# Shaping a nanobody against a mycobacterial glyoxalase

The target is a glyoxalase from Mycobacterium sp. Root135, or possibly one domain of it: MTDQLITSIQCVAVPVADQDRTKALFEEIGFTTTMDTELQPGFRWIELAAPAGHASIVEVLTGQELPTGVDTGIRLLTRDPRPATRDARAALAAKGLDVGEHLGWESVPLMFSFRDFDGNRLYVSQHG

The starting binder is a nanobody (VHH) of 113 residues: DVQLQASGGGSVQAGGSLRLSCVASQNDISNYVLGWYRQVPGSQRERVALIFRGLAFYAGSVEGRFTISRDNAKNSIYLQMNNLKPEDSAVYYCRAEYGGEYWGQGTQVTVSS

Modelled complex:
């Protein structure tokens, strides 16, 4: 038996207090909104697709028990060539977000982290 | 972009049934949010039913009587309408959402008492 149980990642969730604010942020950094629909009262599904790849980000409206400020582990890629990570960092900082210093060593891709408007940590990496 | 073709409307007595169909032009609608809306003259369109990745949602006025379904292989969505009431009379529209919003042309449903 060689059938695969899991075939792909469909989406990853980012907990937010204000879905419109985070939607605008992701659109400004290159994501396209593929869905923005209230499935039922109080349950608004926003799905954002990166320009390349198949995984999407879904915004989960935080309730009383759902924390924000999590380390999502989401790693976004910038364009080649390498200077794009500095441009991305500057653009996120200009939006007032908490951006970390560039991390990297000789011959490894640079990266940095940032916190979104809800304090969730995401990472941005250059192509290696 | 998606073109939607709705059909299946008609006249029926109260308590009767109809099945609406909507065929999409795209080959893969599996990721779309798909739905049926209805409109009477002078009113806004109201959502009747919505289906997304196997989850179905209904307006309270039709829950238990209407069933939305889809057949991805045929690029089609359906609305089975049972126990129809005169207040269900309207033009019914199918809608699809993925990267944009797309509407079919309406199909008239008329339920006589």
């Amino acid at each position: 038996m060689t059938d695969q149980l899991i075939t792909s990642i469909q989406c990853v969730a980012v907990p937010v207090a204000d879905q419109d604010r985070t939607k605008a942020l992701f659109e400004e950094i290159g994501f396209t909104t593929t869905m923005d629909t209230e499935l039922q009262p109080g349950f608004r599904w926003i799905e954002l697709a990166a320009p390349a790849g198949h995984a999407s980000i879904v915004e989960v409206l935080t309730g009383q028990e759902l924390p924000t400020g999590v380390d999502t582990g989401i790693r976004l890629l910038t364009r080649d060539p390498r200077p794009a990570t500095r441009d991305a960092r500057a653009a996120l900082a200009a939006k007032g977000l908490d951006v970390g210093e560039h991390l990297g060593w000789e011959s490894v891709p640079l990266m940095f982290s940032f916190r979104d408007f809800d304090g969730n940590r995401l990472y941005v990496s250059q192509h290696g | 972009d998606v073109q939607l073709q709705a059909s299946g409307g008609g006249s029926v007595q109260a308590g009767g049934s109809l099945r609406l169909s909507c065929v999409a032009s795209q080959n893969d609608i599996s990721n779309y949010v798909l739905g049926w809306y209805r409109q009477v003259p002078g009113s806004q369109r109201e959502r009747v039913a919505l289906i997304f990745r196997g989850l179905a949602f209904y307006a309270g006025s039709v829950e238990g009587r209407f069933t939305i379904s889809r057949d991805n292989a045929k690029n089609s969505i359906y609305l089975q309408m049972n126990n129809l009431k005169p207040e269900d009379s309207a033009v019914y529209y199918c809608r699809a959402e993925y990267g944009g919003e797309y509407w079919g042309q309406g199909t008239q449903v008329t339920v006589s008492s």

Residues are numbered sequentially along each chain, without an antibody numbering scheme. All structures, and all judgments of whether binding rises, falls or holds, come from computation rather than measurement.

The site consists mainly of target strand residues T32 to Q40, F43, W45 and E47, with Q10 and P41 in loops. The starting binder covers the nonpolar M35, L39 and W45 with V33 from CDR1 and L50, F52 and F57 from CDR2. Its R53 pairs with target E47, while its CDR3 and framework R47 hydrogen-bond along the target strand. Each candidate is built on the current lead, the best design so far, and compared with it.

## 1. F52W

The F52W variant's affinity probably sinks below that of the starting design. Binder F52, in CDR2, rests against target M35, L39 and W45. Tryptophan reaches the same residues, but binder Y98 loses contact with M35. The larger ring gains no new partner and may crowd the patch. F52 stays.

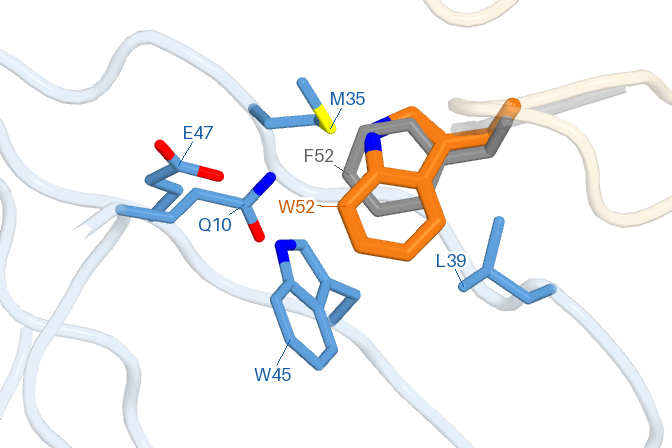
F52W near target M35, L39 and W45, with the old side chain gray, the new one orange and target residues blue. In every panel, a dashed line is a polar contact in that particular model; the text counts only contacts that most of the models share.

## 2. R53L

Between the current lead and the R53L variant, the better predicted binder is the lead. Binder R53, in CDR2, forms a salt bridge with target E47 and both touches and hydrogen-bonds to Q10. Leucine cannot be placed with confidence, but it has neither a charge nor a side-chain donor, so losing these polar interactions is a plausible cause. R53 is kept.

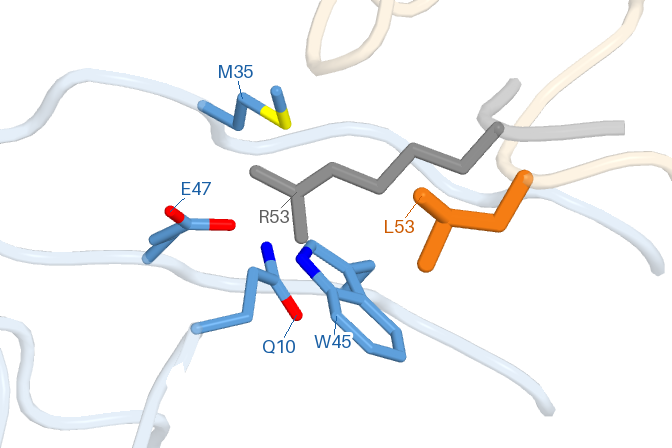
R53L with target Q10, M35, W45 and E47.

## 3. F52N/F57E/Y98M

For F52N/F57E/Y98M, the prediction is much weaker binding. In the lead, F52 covers target M35, L39 and W45, F57 lies against L39 and Q40, and Y98 in CDR3 meets T34 and M35. The candidate has no reliable pose. Removing these aromatic rings and bringing polar groups to a greasy surface probably costs packing, although no single replacement can be blamed. None is retained.

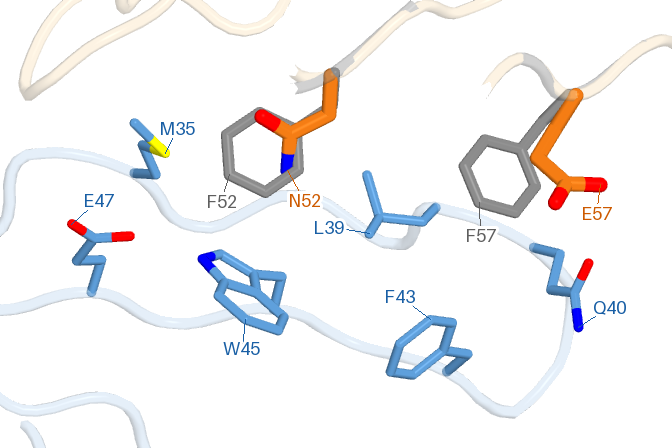
F52N and F57E, with the variant laid onto the earlier design's pose, near target M35, L39, Q40 and W45.

## 4. E97V

The E97V variant's predicted affinity falls below the current lead's. Binder E97, in CDR3, hydrogen-bonds to target T37 and to the backbone of D36. Valine's position is uncertain, but its short hydrocarbon side chain cannot accept hydrogen bonds, which suggests that the target's polar groups lose a useful partner. E97 remains.

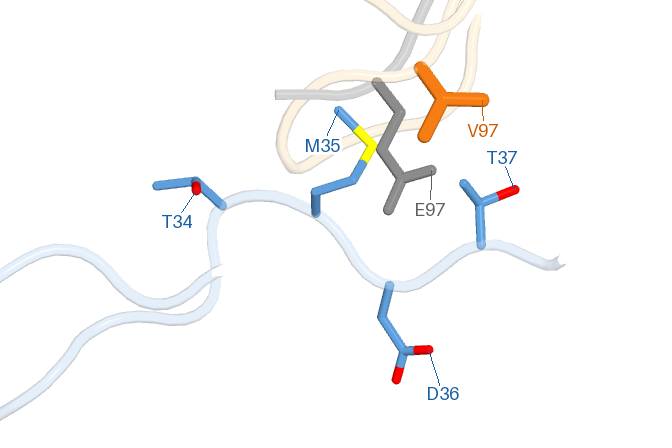
E97V beside target T34, M35, D36 and T37.

## 5. F52L

Of the current lead and the F52L variant, the variant is expected to bind better. Leucine keeps the contacts with target M35 and W45 and gives up L39. Binder F57 now also reaches target F43, while binder R47 loses its hydrogen bond to the L39 backbone.

Taken with the tryptophan result, this suggests that a smaller nonpolar side chain at position 52 lets its neighbors settle more comfortably. F52L is carried forward.

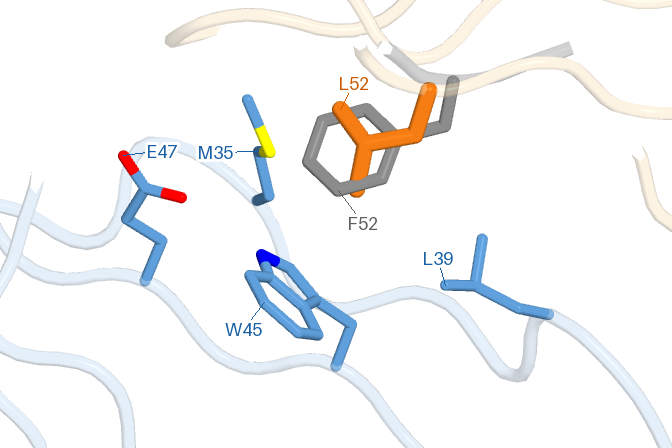
F52L with target M35, L39, W45 and E47.

## 6. A56T/G99I

The computed verdict on A56T/G99I is stronger binding. Binder G99, in CDR3, makes a backbone-to-backbone hydrogen bond with target T34. Isoleucine preserves it and adds packing against T32 and T34, whose methyl groups suit a nonpolar neighbor. Binder R47 also regains its bond to the L39 backbone.

Position 56, in CDR2, has no consistent target contact as alanine or threonine. The new packing is therefore the more visible explanation, but the replacements are not tested separately. Both enter the lead.

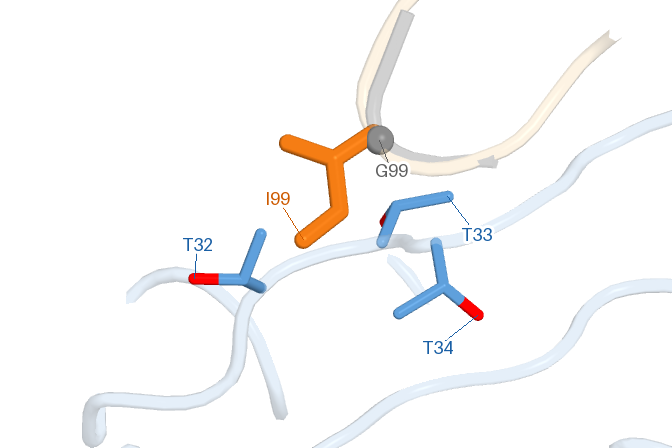
G99I beside target T32, T33 and T34.

## 7. L50I/E97Q

The L50I/E97Q variant's affinity probably stays level with the current lead's. Isoleucine at position 50 touches target L39 just as leucine does. Glutamine at 97 keeps glutamate's hydrogen bonds to T37 and the D36 backbone, along with the contact that E97 now makes with M35. It also packs against D36, and binder L52 reaches L39.

Glutamine has glutamate's length and can still accept hydrogen bonds, so these properties may matter more than charge. The lead is unchanged.

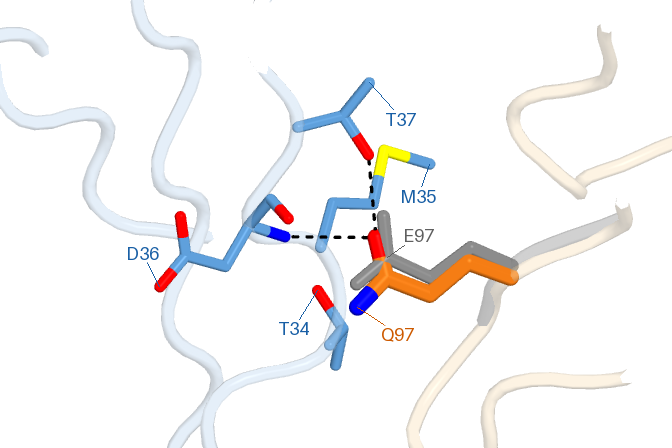
E97Q with target T34, M35, D36 and T37.

## 8. L50F/L52E

Set against the L50F/L52E variant, the current lead is by far the better predicted binder. Its L50 touches target L39, and its L52 sits against M35 and W45. The variant yields no dependable pose. Burying a carboxylate against methionine and tryptophan is likely to be costly, and a ring at position 50 may be too bulky. Either could account for the result, and both leucines stay.

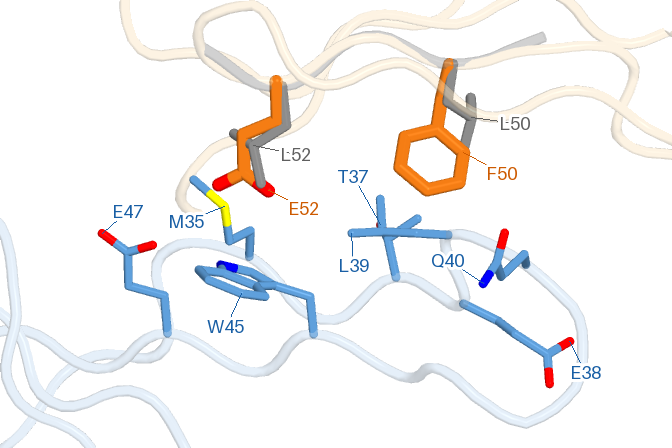
L50F and L52E, with the variant laid onto the earlier design's pose, near target M35, L39 and W45.

## 9. E97D/Y98P

For E97D/Y98P, the prediction is a large loss of binding. These adjacent CDR3 residues follow the target strand, with E97 bonding to D36 and T37 and Y98 lying on T34 and M35. Neither new residue can be located confidently. Aspartate keeps the charge but may be too short to reach, while proline removes the ring and restricts the backbone beside the bond between binder I99 and target T34. The effects cannot be separated, and the pair is discarded.

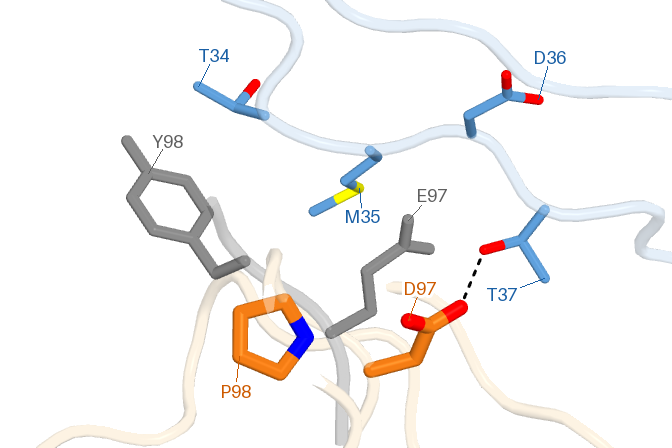
E97D and Y98P beside target T34, M35, D36 and T37.

## 10. I99L

The I99L variant's predicted affinity is about equal to the current lead's. Like isoleucine, leucine packs against target T32 and T34 and keeps the backbone hydrogen bond with T34. This part of the site appears to accept either branching pattern in a side chain of this size. The lead keeps I99.

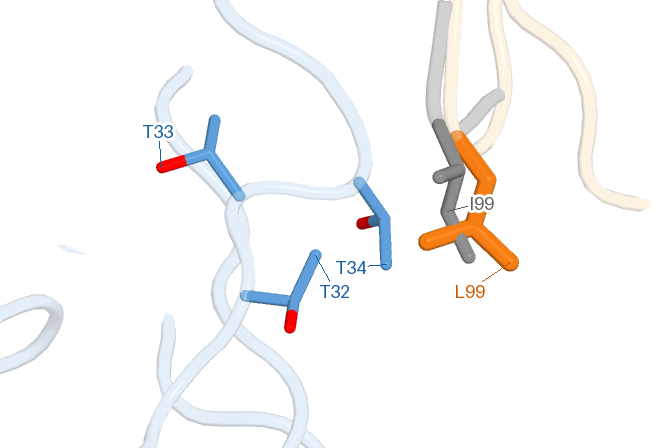
I99L with target T32, T33 and T34.

## 11. L50Y/I99F

Of the current lead and the L50Y/I99F variant, the lead is expected to bind much better. Tyrosine at 50 still touches target L39 and adds a hydrogen bond to its backbone, while phenylalanine at 99 retains isoleucine's contacts.

The losses lie elsewhere. Binder L52 leaves target W45, and binder R47 stops packing against L39 and Q40, though it gains a bond to the E38 backbone. One or both rings may displace their neighbors, so added hydrogen bonds need not signal a better fit. Neither replacement is kept.

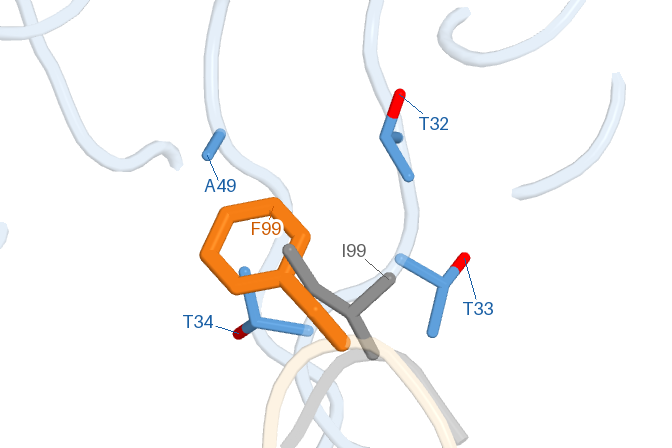
I99F near target T32, T33, T34 and A49.

## 12. V33L/L55M/E101V

The computed verdict on V33L/L55M/E101V is improved binding. In CDR1, valine at 33 touches target M35 and T37, and the longer leucine extends to L39 as well. In CDR2, L55 has no steady contact, whereas the flexible methionine reaches W45. Position 101, in CDR3, makes no lasting contact before or after, and binder Y98 loses M35.

Fuller coverage of the nonpolar patch is a reasonable explanation, though the gain cannot be assigned to one replacement. All three are carried forward.

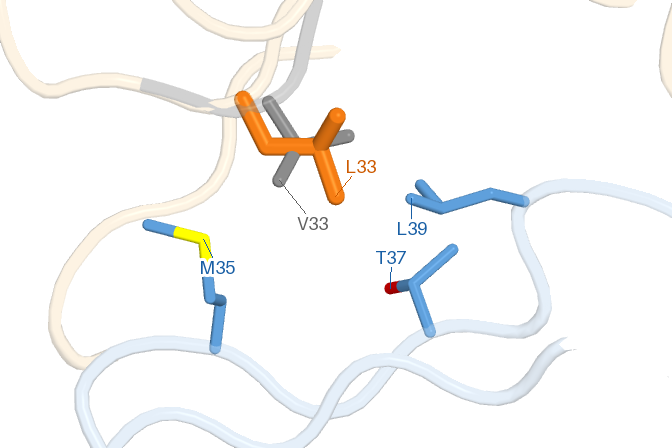
V33L with target M35, T37 and L39.

## 13. E97K

The E97K variant's affinity probably sinks far below the current lead's. Lysine only grazes target T34, abandoning glutamate's packing on M35 and its hydrogen bonds to D36 and T37. Binder R95 loses the bond it makes to T37 in the lead, and binder R47 trades packing on L39 and Q40 for a bond to the E38 backbone.

Although the target strand carries acidic residues, this spot seems to need a hydrogen-bond acceptor, which lysine's side chain lacks. E97 stays.

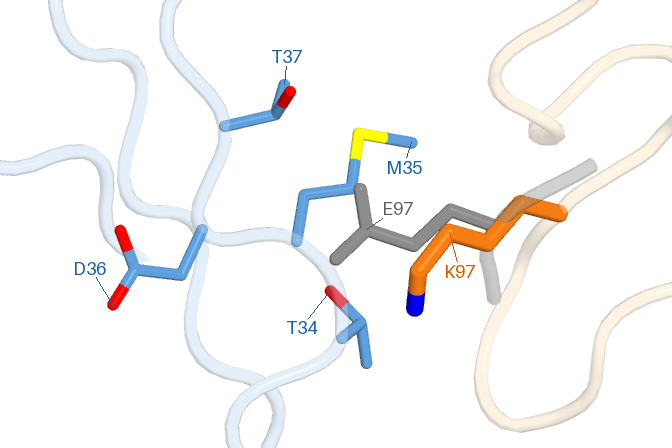
E97K beside target T34, M35, D36 and T37.

## 14. L33S

Between the current lead and the L33S variant, the better predicted binder is the lead. Serine keeps only target M35 from leucine's span of M35, T37 and L39. Binder M55 picks up L39, but F57 loses F43, and R47 again exchanges its packing on L39 and Q40 for the E38 backbone. A small polar residue apparently leaves this space underfilled. L33 is retained.

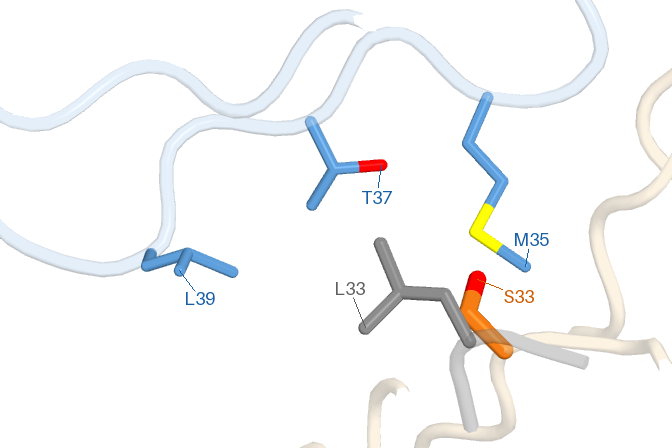
L33S with target M35, T37 and L39.

## 15. L33R

For L33R, the prediction is far weaker binding. No trustworthy pose shows where arginine goes. Leucine occupies a largely nonpolar space among target M35, T37 and L39, where a long, charged side chain would probably be hard to fit and costly to bury. The lead keeps L33.

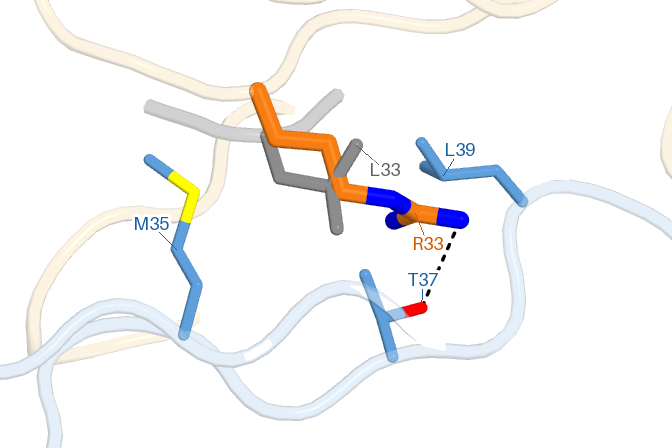
L33R near target M35, T37 and L39.

## 16. E97M

The E97M variant's predicted affinity drops below the current lead's. Methionine has a similar reach to glutamate and packs against target M35 and T37, but the hydrogen bonds to D36 and T37 disappear, as does the bond from binder R95 to T37. Length and packing alone seem insufficient at this position. E97 remains.

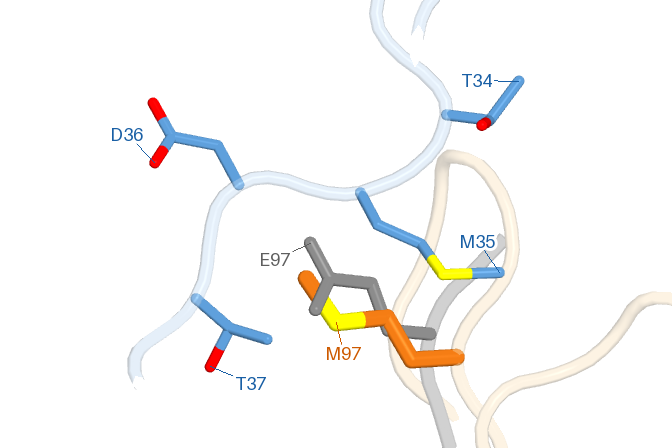
E97M with target T34, M35, D36 and T37.

## What the target favors

The best design overall is candidate 12, which carries V33L/F52L/L55M/A56T/G99I/E101V. It is predicted to bind far better than the starting nanobody, with moderate confidence in the modelled interface.

Its sequence is: DVQLQASGGGSVQAGGSLRLSCVASQNDISNYLLGWYRQVPGSQRERVALILRGMTFYAGSVEGRFTISRDNAKNSIYLQMNNLKPEDSAVYYCRAEYIGVYWGQGTQVTVSS

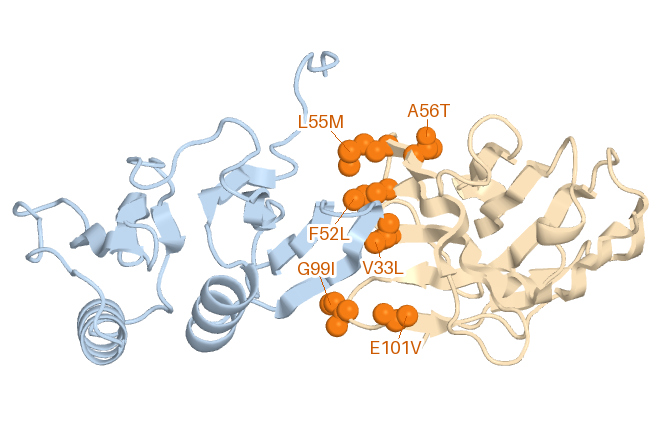
The whole final complex, with the target pale blue, the binder pale orange and side chains that differ from the start as orange spheres.

The predictions favor medium-sized nonpolar side chains over target M35, L39 and W45. Leucine suits binder positions 33, 50 and 52, with M55 reaching W45 and F57 covering L39, Q40 and F43. Isoleucine or leucine at 99 packs against target T32 and T34 while the backbone bonds to T34, which Y98 also touches.

Around this packing, the predictions favor specific polar partners. Binder R53 supplies a positive charge for target E47. Position 97 needs a long hydrogen-bond acceptor for T37 and the D36 backbone, either glutamate or, on evidence from a paired replacement, glutamine. Binder R95 and R47 add bonds to T37 and the L39 backbone, respectively, although neither is varied here.

The predictions argue against serine or arginine at 33, tryptophan at 52, leucine at 53, and valine, methionine or lysine at 97. Combined replacements also counsel caution with aromatic rings at 50 or 99, polar residues at 52 or 57, and aspartate at 97 alongside proline at 98.